A lone tryptophan, the largest of the amino acids, sits among the residues of the mostly helical site I want to show you. It belongs to our target, serine/threonine protein phosphatase 1 from Alphaproteobacteria.

The target's sequence was: MNTSHQTAPRHIRLPANTAGRDFLLGDLHGEYDHFVEAMTRVNFDPAKDRVISVGDLVDRGPSSYDCMMLLHKPWFYATRGNHETMLLDAQFDGAVAMWMANGGEWFLQLTEEQKDDCTTLAQQMPLAITLELKDGRTIGVCHAEWPGEDWGQVGDTVFDLYQVQAMLWGRRVLTKGKPQSDRTAALTVHGHTPIDAPKKLGSALFIDTGCVYGGTLTLVSVEQALAIQPDAKPSLFSRLRGLRSQS

The starting design, a 90-residue minibinder, was: MSERERERRGLRYYLRKAVFAALRDEDPDQPVRFALGVVRDRPEARRERARRMVRDLLGAAADLREADDGPAAYRAMLDEVDRAIEEYLR

The two are predicted to dock like this:
């Protein structure tokens, strides 16, 4: 795994939104029309509200370029997902074949200027976002899972390879189904592994509800996310589904 | 870039993904296919050596998965991948 292509801080901290609401967004995978529908449903106000995405804006769905262009909006924030990482690996390390097998073909149809814009945007995506809340609590966001027990240790420190692999590709928290309560963050919020509905294991909230696969696009306010009740223990169906690979 | 260096870079990229998938108890088939694709044009004896290298690396990753020490297991597999590739290229 190569993260040397990143040109912006790997972790950013967003100050509390005193003007409006914050929304958490699951994996988008090029489903731009579903995003517009979700924004309409919550009566999103781009002058006051913000979106914080778990990443995987691109690949598979029909409108990856339009989803990538959301990063130009001052109200849209996203952590880098494994699909944006595959884009960068293709541009800088020549590792194209596996990305194309995972839905990267939309990129080949872009102009050179559009390719450069997407590459620059992906390079600027942080691996982690800390969202401050008005009441003093924090929410951590990264694409797949947080392998630690204390999000408060996420700072200006360079993530090691184990952390990066877990944050981009990890499925262990969902596969094991074990509640995991963070010592500092009120929530850590993740996508990457499609599930039927938003799921909270301890303080870890998983919101990839499989939009590109015919499921739903999860867009929930921070208030709603905090109110979701944690699962007491994993269901048998969750464990059986967790045995099937996702790529 | 030389043929040898192209092979090294491709093998390193895909083999790292394969062993990391194995360390996570996930299916490594896709990165394994692309790793073996790097050497698809080589003589059968060479391709057979590559398949043995893959089996050995996946076996090592599976053994380390049970150690329950993620950072150390990842570092060990990085080193093992690099060692195995250099031996393969000899």
């Amino acid at each position: 795994m190569n993260t040397s292509h990143q040109t912006a801080p790997r972790h950013i901290r967003l100050p509390a939104n005193t003007a409006g609401r914050d929304f958490l967004l699951g994996d988008l995978h090029g489903e731009y029309d579903h995003f517009v529908e979700a924004m309409t449903r919550v009566n999103f106000d781009p002058a006051k509200d913000r979106v914080i995405s778990v990443g995987d804006l691109v690949d598979r769905g029909p409108s990856s370029y339009d989803c990538m262009m959301l990063l130009h909006k001052p109200w849209f924030y996203a952590t880098r997902g494994n699909h944006e990482t595959m884009l960068l690996d293709a541009q800088f390390d020549g590792a194209v074949a596996m990305w194309m097998a995972n839905g990267g073909e939309w990129f080949l149809q872009l102009t050179e200027e559009q390719k450069d814009d997407c590459t620059t945007l992906a390079q600027q995506m942080p691996l982690a976002i800390t969202l401050e809340l008005k009441d003093g609590r924090t929410i951590g966001v990264c694409h797949a899972e947080w392998p630690g027990e204390d999000w408060g240790q996420v700072g200006d420190t360079v993530f090691d390879l184990y952390q990066v692999q877990a944050m981009l590709w990890g499925r262990r928290v969902l596969t094991k189904g074990k509640p995991q309560s963070d010592r500092t963050a009120a929530l850590t919020v993740h996508g990457h592994t499609p599930i039927d509905a938003p799921k909270k294991l301890g303080s870890a909230l998983f919101i990839d509800t499989g939009c590109v696969y015919g499921g739903t696009l999860t867009l929930v306010s921070v208030e709603q996310a905090l109110a979701i009740q944690p699962d007491a223990k994993p269901s048998l169906f969750s464990r059986l589904r967790g045995l099937r690979s996702q790529s | 870039m030389s043929e040898r260096e192209r092979e090294r870079r491709g093998l390193r990229y895909y083999l790292r993904k394969a062993v990391f998938a194995a360390l996570r108890d996930e299916d490594p088939d896709q990165p394994v296919r692309f790793a073996l694709g790097v050497v698809r044009d080589r003589p059968e004896a060479r391709r057979e050596r590559a398949r043995r290298m893959v089996r050995d690396l996946l076996g090592a990753a599976a053994d380390l998965r049970e150690a329950d020490d993620g950072p150390a297991a990842y570092r060990a597999m990085l080193d093992e991948v690099d060692r195995a590739i250099e031996e393969y290229l000899r």

Every structure and outcome I describe was computed rather than measured, and real binding may differ. Each design was made by mutating the best binder so far and was compared with it.

## Design 1: position 34

Here, mutating phenylalanine 34 to serine sharply lowered predicted binding. From the binder's second helix, Phe34 had rested against the target's Ala97, Met98 and Ala101. With serine, the binder could not be placed reliably. A small polar side chain was presumably poor cover for that nonpolar patch, and the starting design stayed.

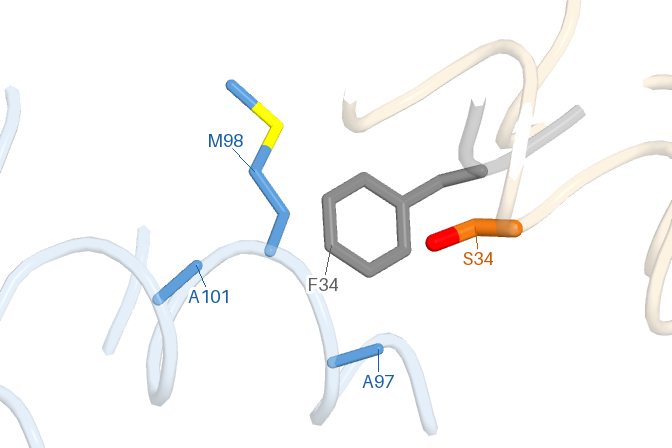
Phenylalanine 34 to serine, with the old side chain in gray, the new one in orange, and the target's Ala97, Met98 and Ala101 in blue. Throughout, dashed lines are the polar contacts of just the one model drawn; the text counts only contacts that most of the models share.

## Design 2: position 34

The phenylalanine 34 to isoleucine variant lost a great deal of predicted affinity. Again there was no trustworthy bound arrangement. Isoleucine is hydrophobic, so I infer that greasiness alone was insufficient, and that the patch around the target's Met98 suited the reach and flat face of a ring. Phe34 remained in the binder.

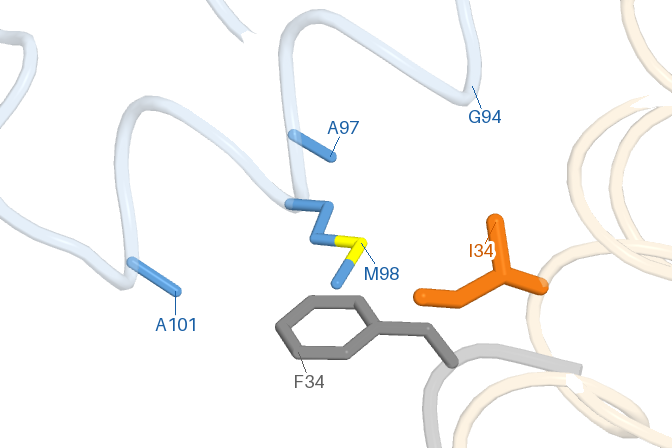
Phenylalanine 34 to isoleucine, beside the target's Gly94, Ala97, Met98 and Ala101.

## Design 3: position 13

The way I see it, tyrosine 13 to arginine was a non-event for predicted binding. In the binder's first helix, Tyr13 had hydrogen-bonded to the target's Asp89 and touched its Ala95. Arginine kept the alanine contact and bonded to the backbone of the target's Asp93 instead. Elsewhere, the binder's Arg24 and Pro31 reached the target's Trp169 and Met98, respectively. One set of contacts apparently made up for another, and tyrosine stayed.

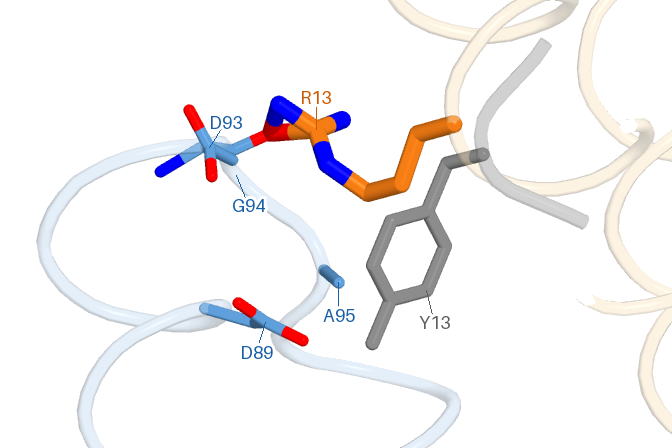
Tyrosine 13 to arginine, with the target's Asp89, Asp93, Gly94 and Ala95.

## Design 4: position 20

With phenylalanine 20 to valine present, the binder's hold was expected to loosen greatly. Phe20, in the binder's first helix, had lain against the target's Leu161 and Gln165. The valine variant had no dependable placement, perhaps because its short side chain could not span that distance. The mutation was dropped.

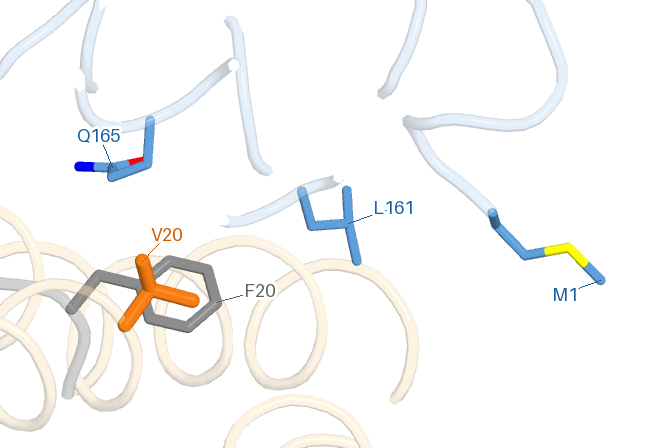
Phenylalanine 20 to valine, near the target's Leu161 and Gln165.

## Design 5: position 71

With proline 71 to glycine, the predicted interface was far better than that of the best design so far. Pro71, in the binder's fourth helix, had pressed against the target's Tyr162, which glycine only grazed. The binder shifted: its Phe20 gained contact with the target's Tyr162 and Ala166, and its Arg24 formed a salt bridge with the target's Glu145. My reading is that giving up one local contact let the whole binder settle more favorably. This became the best design so far.

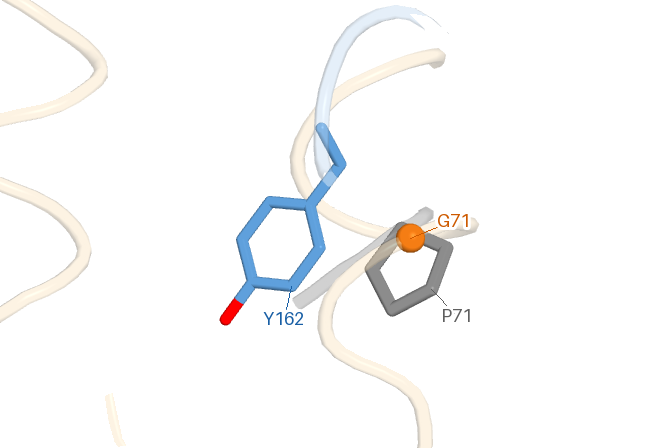
Proline 71 to glycine, next to the target's Tyr162.

## Design 6: position 70

My summary for glycine 70 to leucine: a large predicted setback. Gly70, also in the binder's fourth helix, had only brushed the target's Tyr162. With leucine, the binder's position became uncertain, so the contacts could not explain the loss. Glycine was retained.

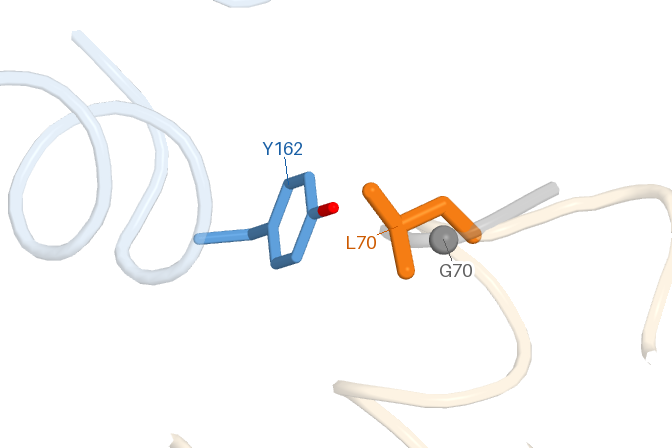
Glycine 70 to leucine, with the variant laid onto the earlier design's pose beside the target's Tyr162.

## Design 7: position 26

Here, glutamate 26 to asparagine kept predicted binding about steady. From a binder loop, Glu26 had touched the target's Arg171 and hydrogen-bonded to its backbone, while asparagine made no lasting contact. That bond may have been worth little, as often happens when water competes for the same groups. The mutation was not carried forward.

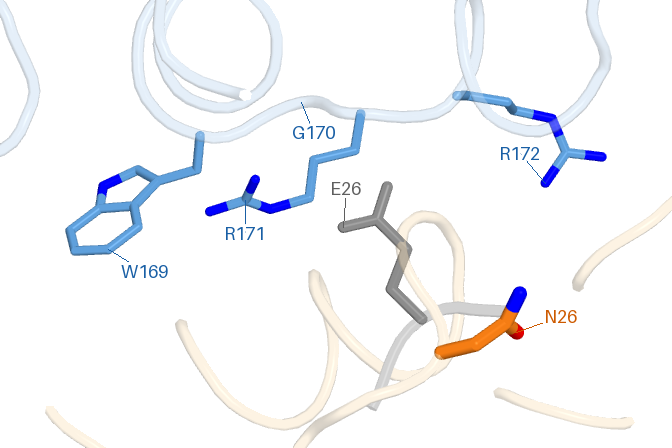
Glutamate 26 to asparagine, with the target's Trp169, Gly170, Arg171 and Arg172.

## Design 8: position 17

The lysine 17 to leucine variant gained predicted affinity. In the binder's first helix, Lys17 had leaned on the target's Met98, whereas leucine met Trp169, the target tryptophan I began with. The binder's Tyr74 also gained a hydrogen bond to the target's Gln165. Leucine probably suited the broad indole ring because it could cover it without burying a charge. This became the best design so far, carrying both Gly71 and Leu17.

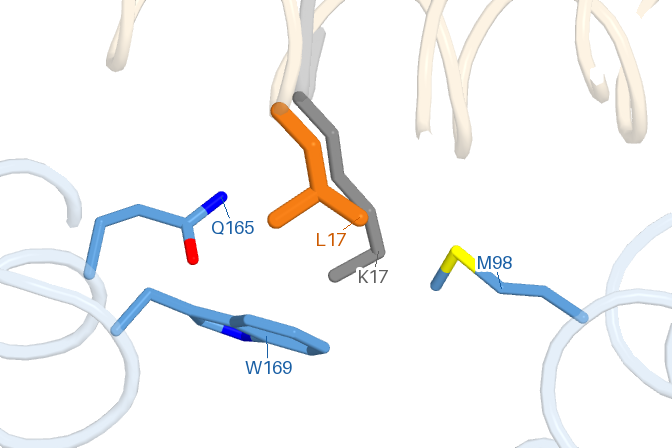
Lysine 17 to leucine, among the target's Met98, Gln165 and Trp169.

## Design 9: position 6

As I see it, arginine 6 to lysine made no real difference to predicted binding. Arg6, early in the binder's first helix, had formed a salt bridge with the target's Asp93. Lysine kept the charge but lost the contact, which suggests the bridge contributed little. Arginine stayed.

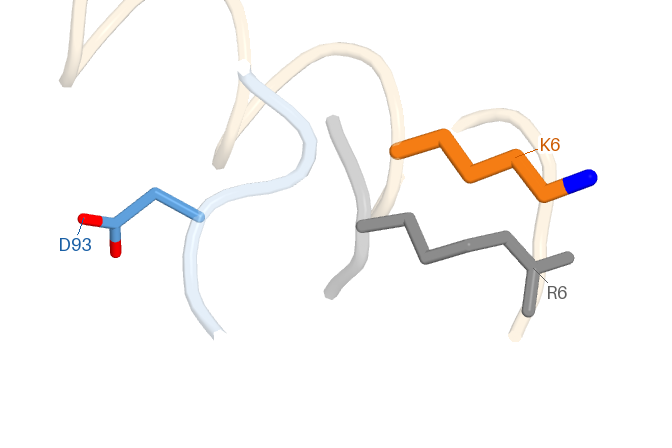
Arginine 6 to lysine, near the target's Asp93.

## Design 10: positions 9 and 16

Provided arginine 9 to glutamate and arginine 16 to histidine were both present, the binder's hold was expected to tighten. Both sat in its first helix. Arg9 had skimmed the target's Phe92, and glutamate made no stable contact. Arg16 had grazed the target's Leu161 and Gln165, and histidine grazed only the latter. The binder's Phe20 also lost a contact with the target's Gly170.

These contacts did not explain the gain. Less positive charge on an arginine-rich helix might have helped, but neither mutation was tried alone, so neither earns the credit. Both were carried forward.

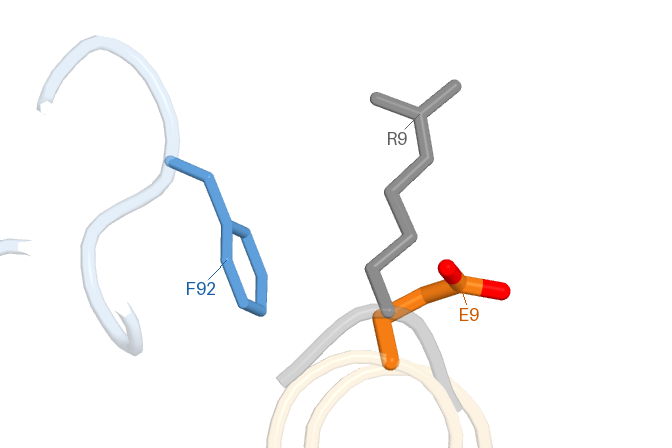
Arginine 9 to glutamate, near the target's Phe92.

## Design 11: position 70

With glycine 70 to methionine, the modelled interface was about equal to that of the best design so far. Methionine lay against the target's Tyr162, which glycine had hardly reached, and the binder's Phe20 regained the target's Gly170. Extra contact brought no evident benefit, so glycine stayed. Bulk alone therefore seems a poor explanation for the earlier leucine result; methionine's flexibility, or the mutations adopted in between, may have mattered.

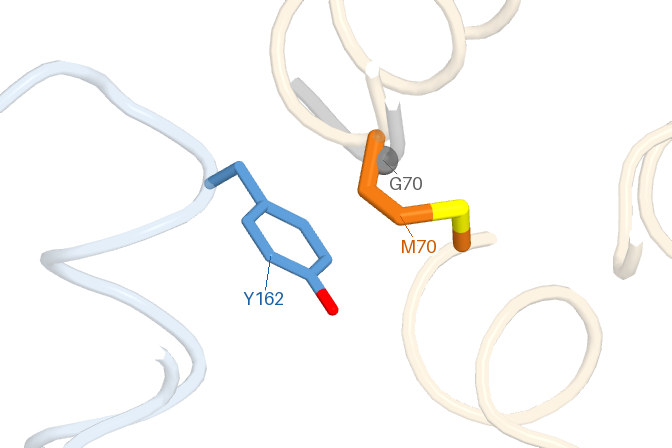
Glycine 70 to methionine, beside the target's Tyr162.

## Design 12: position 74

In summary, tyrosine 74 to valine was a major setback for predicted binding. From the binder's fourth helix, Tyr74 had covered the target's Leu161, Tyr162 and Gln165, hydrogen-bonding to the last. Valine reached only Tyr162. The binder's Arg24 and Glu26 also lost packing against the target's Tyr162 and Gly170, respectively. Tyrosine seemed to offer reach and a polar tip that valine could not replace, and it was kept.

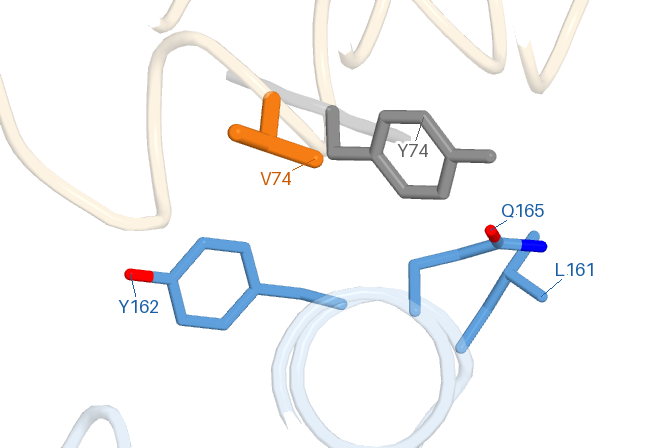
Tyrosine 74 to valine, with the target's Leu161, Tyr162 and Gln165.

## Design 13: position 78

Here, leucine 78 to proline lowered computed binding steeply. Leu78, in the binder's fourth helix, had sat against the target's Leu161, while proline touched its Tyr162 instead. The binder's His16 picked up both of those target residues, but its Tyr74 lost Leu161 and its Arg24 lost Tyr162. Proline cannot donate a backbone hydrogen bond, so it may have distorted the helix and unsettled this part of the interface. Leucine remained.

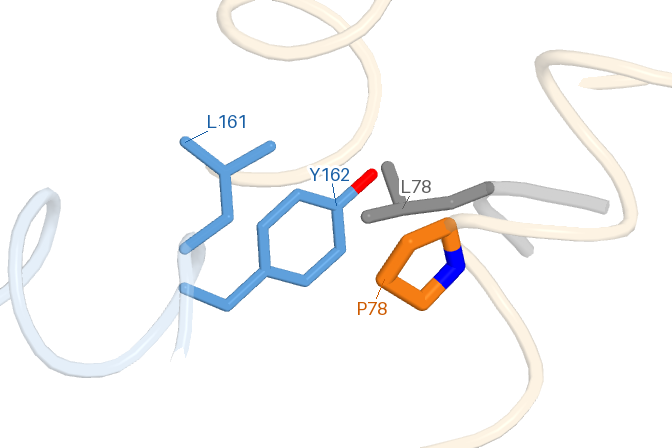
Leucine 78 to proline, near the target's Leu161 and Tyr162.

## Design 14: positions 20 and 30

The variant combining phenylalanine 20 to leucine with glutamine 30 to aspartate lost much of its predicted affinity. The binder's Phe20 had spanned the target's Tyr162, Gln165 and Ala166, and leucine kept only Gln165. Gln30, in the binder's second helix, had touched the target's Met98 and hydrogen-bonded to its Asn102, and aspartate held neither. The binder's Arg24 and Glu26 also lost contacts around the target's Arg171 and Arg172, although Arg24 gained others nearby. Both replacements may have been too short, but I could not divide the blame. Neither was kept.

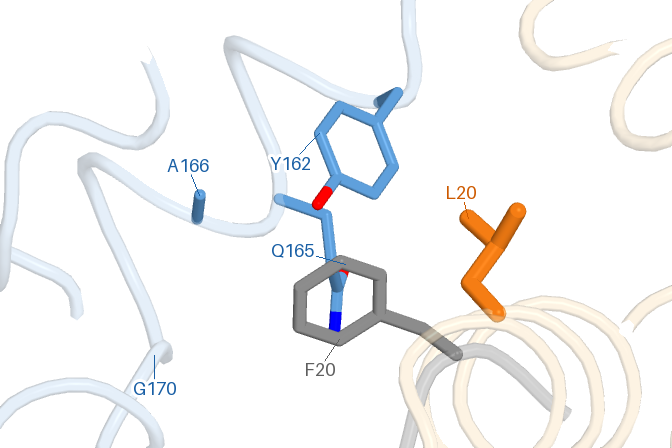
Phenylalanine 20 to leucine, with the target's Tyr162, Gln165, Ala166 and Gly170.

## Design 15: positions 6 and 30

The way I see it, arginine 6 to methionine together with glutamine 30 to aspartate was a loss for predicted binding. By now the binder's position 6 made no consistent contact with either side chain. At position 30, aspartate gave up the target's Met98 and the hydrogen bond to its Asn102, which it scarcely reached. That makes the shorter, charged aspartate my suspect, though it was never tried alone. Both mutations were left behind.

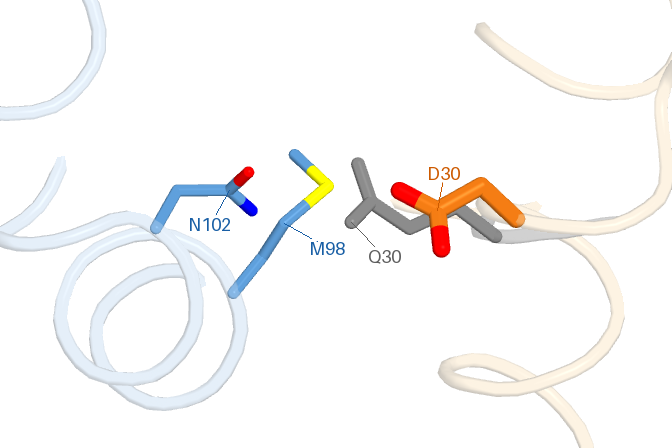
Glutamine 30 to aspartate, beside the target's Met98 and Asn102.

## What the predictions favored

The best overall was design 10, predicted to bind far better than the start, with a confidently modelled interface. It carried proline 71 to glycine, lysine 17 to leucine, arginine 9 to glutamate and arginine 16 to histidine.

Its sequence was: MSEREREREGLRYYLHLAVFAALRDEDPDQPVRFALGVVRDRPEARRERARRMVRDLLGAAADLREADDGGAAYRAMLDEVDRAIEEYLR

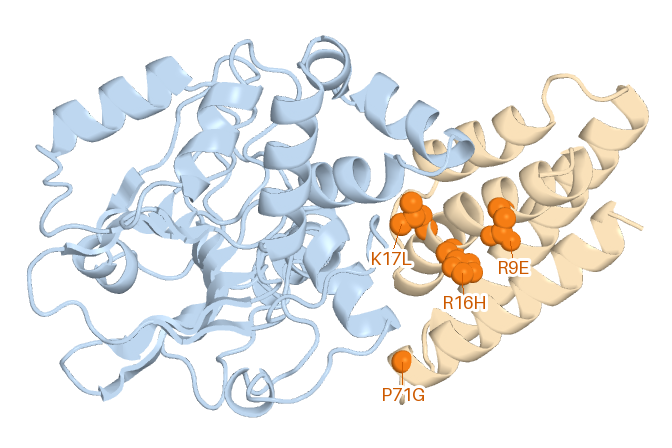
The whole final complex, with the target in pale blue, the binder in pale orange, and side chains that differ from the start as orange spheres.

The predictions favored three aromatic anchors on the binder: Phe34 over the target's Ala97, Met98 and Ala101, and Phe20 and Tyr74 around the target's Tyr162 and Gln165. They favored leucine at binder position 17 against the target's Trp169, leucine at 78 against its Leu161, and glycine over proline at 71. Less certainly, they preferred a glutamine at 30, long enough to bond with the target's Asn102, and the pairing of Glu9 with His16 on the binder. The swaps tried singly at binder positions 6, 13 and 26 mattered little.

To follow these predictions, avoid shrinking the aromatic anchors, putting proline at 71 or 78, or placing leucine at 70. Give this target rings and leucines for its nonpolar surfaces, and leave the binder room to settle around the target's Tyr162.